# Reading a minibinder's interface with an Hpt domain

The target is an Hpt domain-containing protein from Pleomorphomonas, or possibly one domain of it. The binding site is a largely helical surface, with a nonpolar center bordered by polar and charged side chains.

Target sequence: MNDDERMNGSPIDLRHLAEQTFGNAELEAEVLRLFLKQSRDCLDRLSATPDAGIAHLLLGSARGIGARAVAEAASALESALLRGSDGGADLVRLREAVAAATAFVEARLGGRG

Starting 78-residue minibinder: SPEEVEEELLEAAEEAIEEGLEAEDEEELEEIIDDFIDEVNEILIENPEEVEEEFGGKILILIAMIVLLIKELFRKKQ

This is the structural model for those sequences.
Amino acid sequence: MNDDERMNGSPIDLRHLAEQTFGNAELEAEVLRLFLKQSRDCLDRLSATPDAGIAHLLLGSARGIGARAVAEAASALESALLRGSDGGADLVRLREAVAAATAFVEARLGGRG
Amino acid sequence: SPEEVEEELLEAAEEAIEEGLEAEDEEELEEIIDDFIDEVNEILIENPEEVEEEFGGKILILIAMIVLLIKELFRKKQ
Repeated sequence: MNDDERMNGSPIDLRHLAEQTFGNAELEAEVLRLFLKQSRDCLDRLSATPDAGIAHLLLGSARGIGARAVAEAASALESALLRGSDGGADLVRLREAVAAATAFVEARLGGRG
Repeated sequence: SPEEVEEELLEAAEEAIEEGLEAEDEEELEEIIDDFIDEVNEILIENPEEVEEEFGGKILILIAMIVLLIKELFRKKQ
């Protein structure tokens, strides 16, 4: 199955996140809440103005919490911008990856009915 | 510079901690935490390479620990 564009499993690698947060559920929740805020702020800035530095920040944060698809999309966008490309396709992918991670985090934190 | 970013983050954290200690209820505490998070995000977005150099990918975890500290200080006051 080589044409599956999706990452396997969850948008957030929960095992990695648990390791980074020392198994502390309250810390995990705060980290996820911060990620939602930061990713939204980064996307707002990137949608207004391409900025490789903003893509780099999101890449680092996404790696730190285990948001692999966000990290991959942010890395691709950063690379495109550093090459002088417009990064438009990469921004679309990043927005989609962030949306998937956001939905996952919102369900985990609030419990969607 | 990385040192200037670290100082800005420390100043924001100190201010948030002081305000959290004076918060009267959870609603005021939540406003203080939201303002802190907004200020921190602006610092990070304006200084992405310094953040990576100083903190690497640990920055969100570090900020979350400060948020938890503020909440715990408030709870003990209750």

All structures and binding outcomes here are computed, not measured. Each design adds swaps to the parent, the best sequence so far. Swaps come in groups, so explanations are inferences. Residues belong to the binder unless labeled as the target's.

## The center and the neighboring helix

The first design is L60Y + I61V + A64M, written out as L60→Y + I61→V + A64→M. L60 rests against target L34, F35 and S61, I61 against target Q20 and V31, and A64 against target E30 and V31. In a word, the prediction is worse, and by far. Y60 hydrogen-bonds to target Q38 but leaves target F35, V61 loses target V31, and M64 reaches target L34. Extra bulk may unsettle the center.

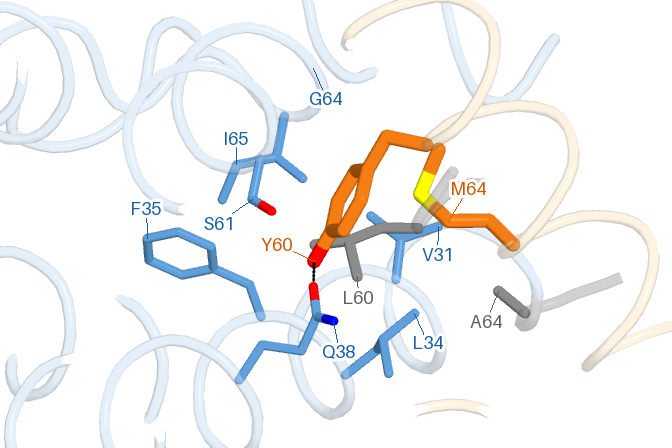
L60→Y and A64→M near target V31, L34, F35 and Q38, with old side chains gray, new ones orange and target residues blue. These views use one predicted model apiece and draw its polar contacts as dashes; only those that persist from model to model count as bonds in the text.

Next comes L44→Q + I45→L + I63→L. L44 touches target L57, I45 lies among target D41, C42, R45 and I54, and I63 meets target L34. The prediction flags an affinity gain, making this the parent. Q44 hydrogen-bonds to target Q38, L45 keeps the same neighbors, and L63 only grazes target L34. P48 also gains target I54 and L57. Pairing the glutamine amides plausibly helps.

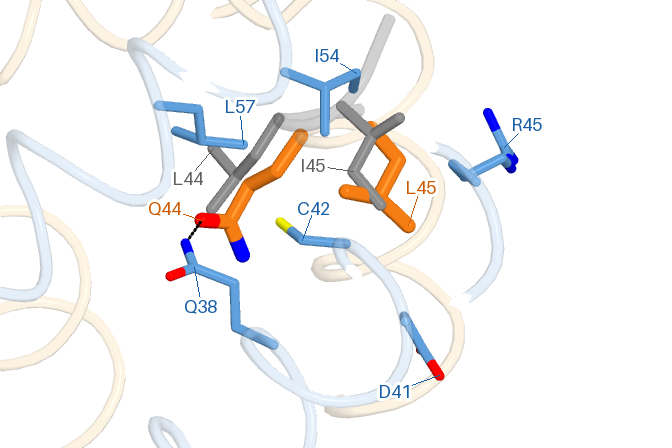
I45→L and L44→Q beside target Q38, C42, I54 and L57.

In N41→E + L60→F + A64→Q, the outgoing N41 hydrogen-bonds to target D41, while L60 and A64 cover target L34 and V31, respectively. This sequence is predicted to bind much more loosely. F60 and Q64 touch more of the target, but E41 brings like charge near target D41, and Q44 loses its hydrogen bond. Repulsion or crowding could outweigh the added contact.

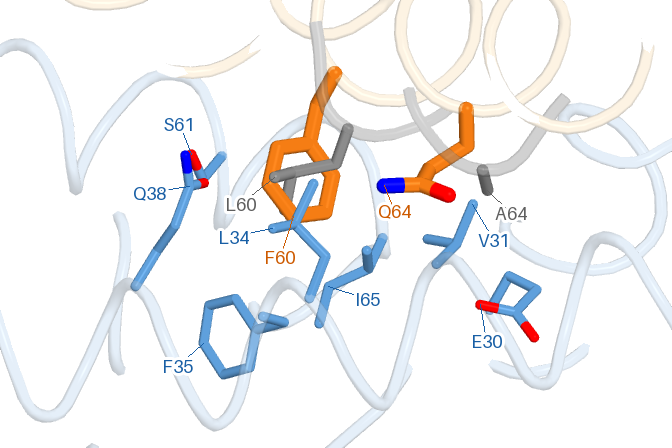
L60→F and A64→Q near target V31, L34 and F35.

G57→S + L60→S + L63→Y changes a loop glycine that skims target G60, S61 and G64, the central leucine, and a leucine brushing target L34. With these swaps, predicted affinity falls steeply. All the new side chains make only light contact. Serine probably leaves the nonpolar space at position 60 underfilled.

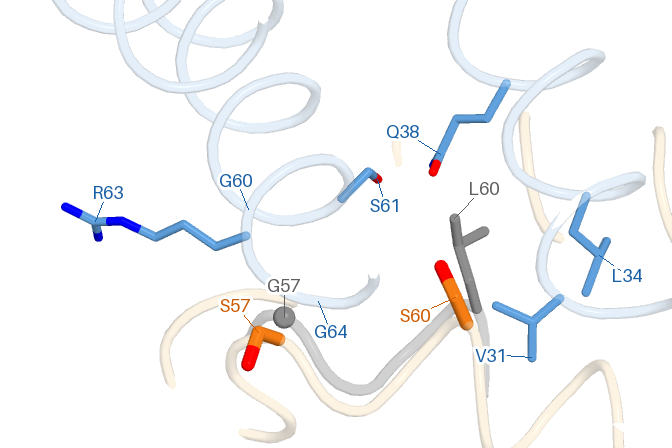
L60→S and G57→S near target L34, G60, S61 and G64.

## The charged rim and the histidine patch

D38→W + L45→F + E46→D replaces D38, salt-bridged to target K37, L45, nestled by target C42 and I54, and E46, salt-bridged to target R45. Predicted binding is lower. F45 adds target L57, but neither W38 nor D46 holds a lasting contact. Losing the charge pairs may cost more than the ring supplies.

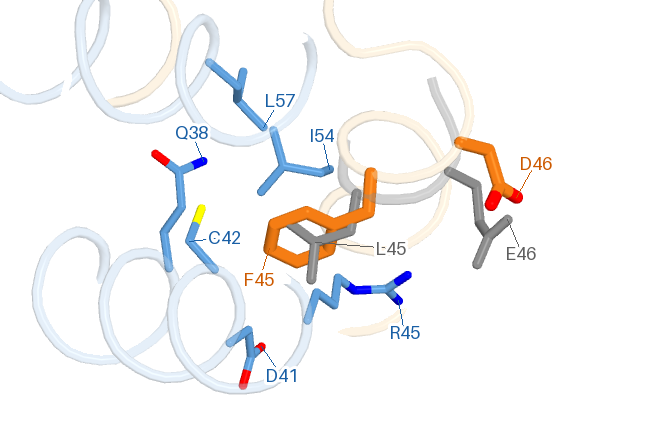
L45→F and E46→D around target C42, R45, I54 and L57.

E46→L + L63→R + V67→T alters the partner of target R45, the light touch on target L34, and a valine against target E30. Against the parent, the computed outcome is strongly negative. L46 loses contact, R63 grazes target L34 and Q38, and T67 stays on target E30. Q44's hydrogen bond also disappears, so the damage may spread beyond the swapped positions.

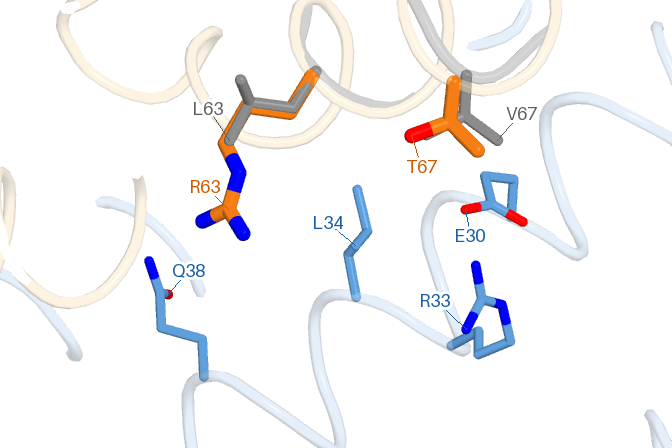
V67→T and L63→R near target E30, L34 and Q38.

In the parent for E49→Y + E52→M + L69→E, E49 skims target G53, E52 touches target H56, and L69 has no regular partner. The one-word prediction is better, and this becomes the parent. Y49 lies against target G53 and H56, while M52 spans target H56, L57 and G60. E69 stays uninvolved, and E42 gains a salt bridge to target R45. Target glycines leave exposed backbone, which a ring and a flexible nonpolar chain probably cover well.

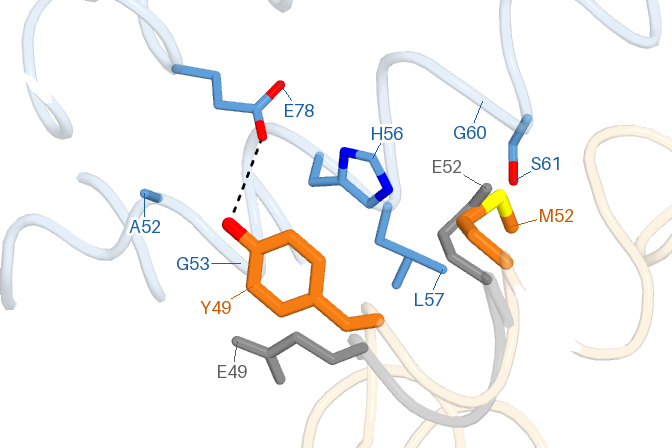
E52→M and E49→Y over target G53, H56, L57 and G60.

N41→Y + L45→R + Y49→S replaces the hydrogen-bond partner of target D41, the leucine by target C42 and I54, and the ring over target H56. The prediction flags a large affinity loss. Y41 hydrogen-bonds to the backbone of target L34, but R45 faces the target's own R45, and S49 loses contact. Repulsion and lost nonpolar cover are likely causes.

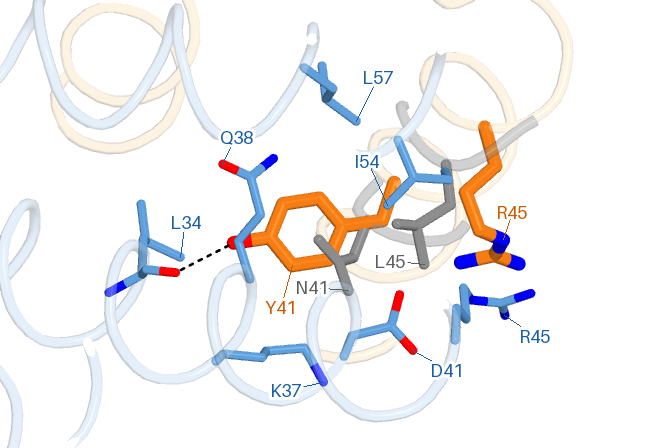
L45→R and N41→Y near target L34, D41, R45 and I54.

## Along the binder's fourth helix

E42→R + L60→W + I61→M changes E42, paired with target R45, L60, now also touching target I65, and I61, beside target Q20. This sequence is expected to bind far more loosely. R42 loses its partner, and M61 adds target V31 and G64. W60 reaches target Q38 but gives up target F35 and I65, suggesting that the ring fits poorly in leucine's place.

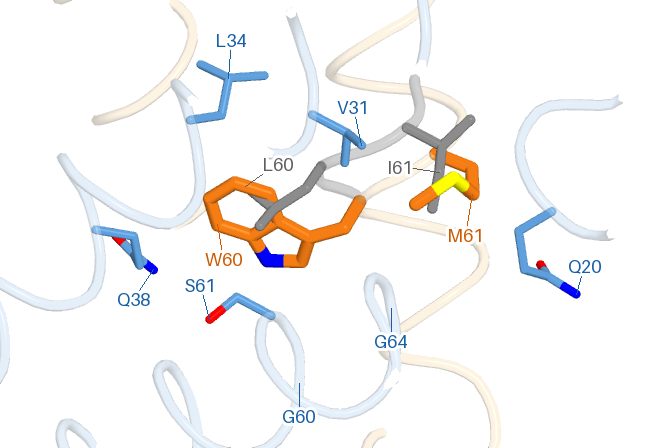
L60→W and I61→M among target Q20, V31, L34 and Q38.

N41→K + I59→N + A64→M involves N41's bond to target D41, I59's faint contact with target S61, and A64's seat on target E30 and V31. Here modeled affinity drops sharply. K41 forms a salt bridge with target D41, N59 loses contact, and M64 adds target L34. L45 slips off target C42 and I54, perhaps because methionine props the helices apart.

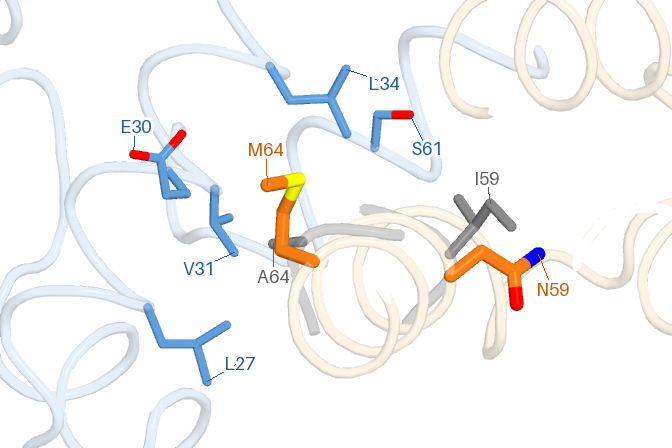
A64→M and I59→N near target E30, V31, L34 and S61.

N41→D + L63→F + L68→M again changes the partner of target D41, along with L63 near target L34 and L68 on target E26 and L27. Predicted binding is about steady, and the parent stays. D41 touches target K37 but sits near the like-charged target D41. F63 remains peripheral, M68 adds target E30, and R75 loses its bridge to target E26. Small gains and losses may cancel.

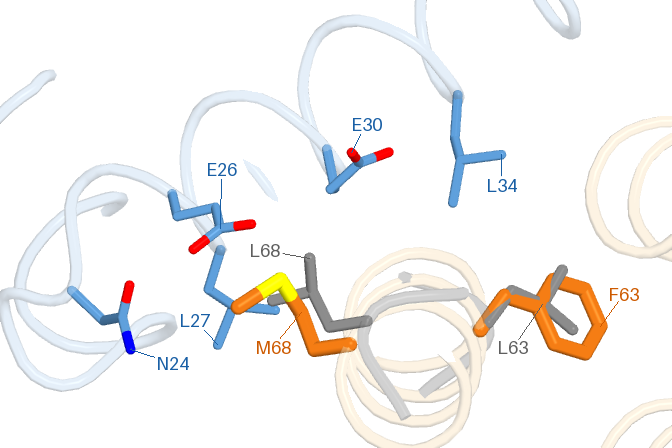
L68→M and L63→F beside target E26, L27, E30 and L34.

P2→V + E46→D + A64→G changes a proline without target contacts, a glutamate now only brushing target R45, and the alanine on target E30 and V31. The computed outcome is positive for binding, so this becomes the parent. V2 remains uninvolved, D46 bridges to target R45, and L45 gains target L57. G64 only skims target L27, E30 and L34, and removing its methyl may let the helix settle. D46 made no such bridge earlier, so its role seems to depend on context.

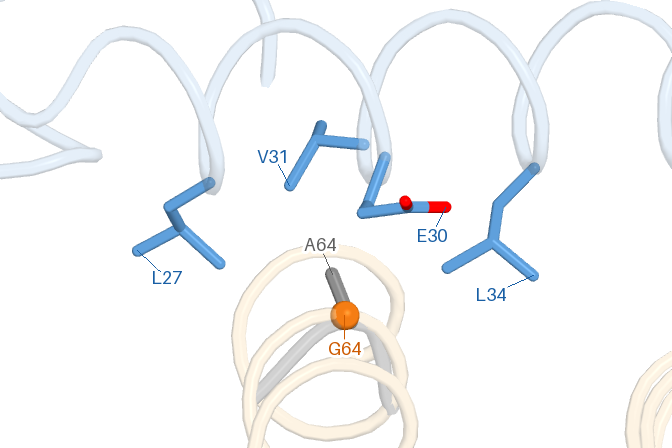
A64→G opposite target L27, E30, V31 and L34.

## Across both flanks

L45→I + G64→P + L68→A replaces L45, which spans target D41, C42, R45, I54 and L57, the lightly touching G64, and L68 on target E26, L27 and E30. Summed up briefly, the prediction is much worse. I45 keeps only target R45 and I54, and A68 loses contact. P64 presses on target E30, V31 and L34, but proline lacks a backbone NH and may distort the helix.

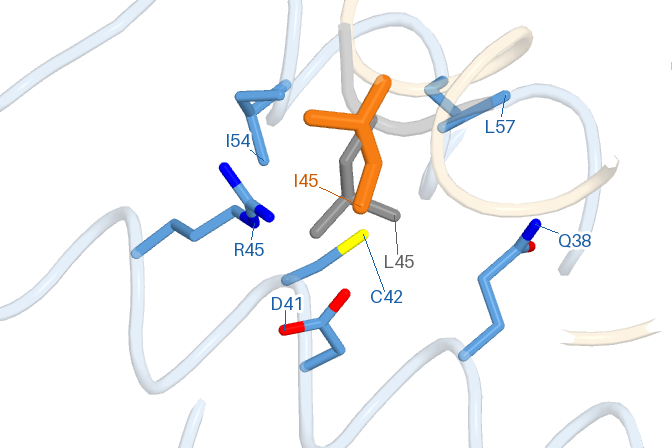
L45→I among target D41, C42, R45, I54 and L57.

Q44→N + Y49→D + G64→A changes Q44, bonded to target Q38, Y49, which covers target H56 and now hydrogen-bonds to the backbone of target G53, and the lightly touching G64. The prediction flags an affinity loss. N44 and D49 merely graze target L57 and G53, respectively, while A64 regains target E30 and V31. The shorter side chains at 44 and 49 probably lack the reach for the old bonds.

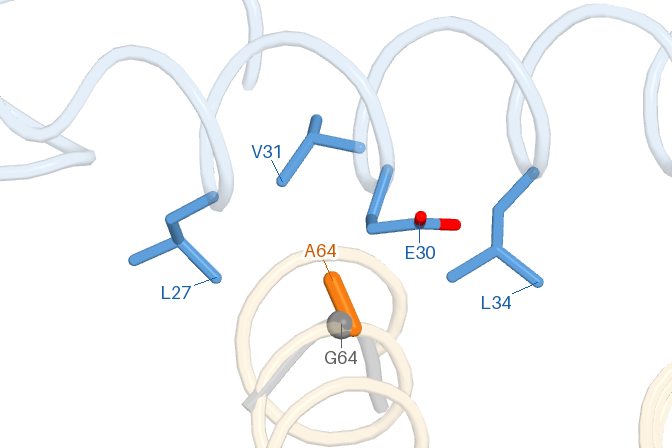
G64→A facing target L27, E30, V31 and L34.

D46→E + G57→F + L60→W alters the bridge to target R45, the glycine skimming target G60 and G64, and the leucine on target L34, F35, S61 and I65. This sequence is predicted to bind much less tightly. F57 reaches target H16, Q20, R63 and G64, and W60 hydrogen-bonds to the backbone of target V31. However, E46 loses contact and Q44's bond breaks. The rings may shift the binder off its other contacts.

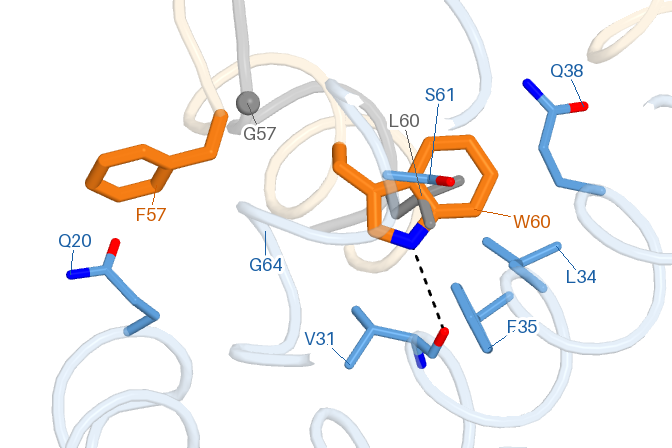
L60→W and G57→F near target Q20, V31, L34 and G64.

D46→E + Y49→P + G64→A changes the partner of target R45, the ring on target G53 and H56, and the glycine near target E30. With these swaps, expected affinity falls a long way. E46 has no lasting partner, P49 retains only target H56, and A64 meets target E30 and V31. N41 and Q44 lose their original hydrogen bonds, suggesting a shifted fit.

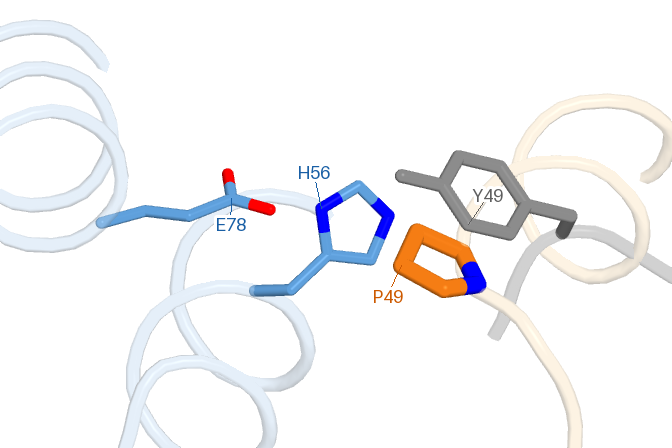
Y49→P near target H56 and E78, with the old binder laid onto the new pose.

## What this target wants

The best design carries P2→V + L44→Q + I45→L + E46→D + E49→Y + E52→M + I63→L + A64→G + L69→E. It is predicted to bind far better than the start, with a confidently modeled interface.

Final sequence: SVEEVEEELLEAAEEAIEEGLEAEDEEELEEIIDDFIDEVNEIQLDNPYEVMEEFGGKILILLGMIVLEIKELFRKKQ

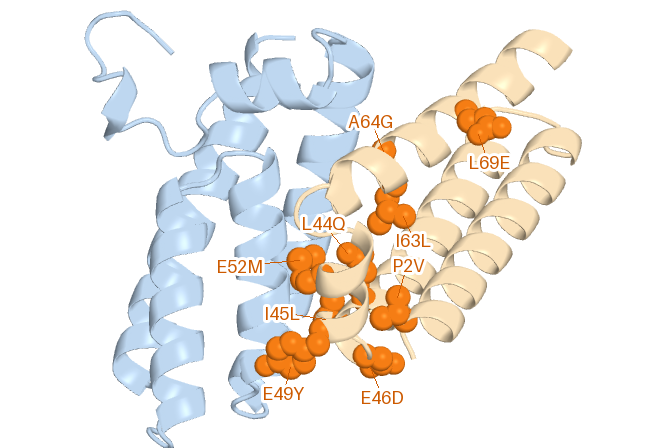
The final complex, with the target pale blue, the binder pale orange and side chains that differ from the start as orange spheres.

The predictions favor medium-sized nonpolar side chains at the anchors: L60 against target L34, F35 and I65, and L45 by target C42, I54 and L57. They favor Y49 and M52 over the surface around target H56, very little bulk at position 64, and leucine or methionine at 68.

Around these, the preferred design pairs Q44 with target Q38 and N41 with target D41, and K58 hydrogen-bonds to target Q20. Acidic D38 and D46 meet target K37 and R45, while basic K71 and R75 meet target E30 and E26.

No swap was tested alone, but the predictions argue against aromatic rings or serine at 60, larger residues or proline at 64, arginine at 45, and giving up the ring at 49. A new contact appears worthwhile only when the rest of the interface stays seated.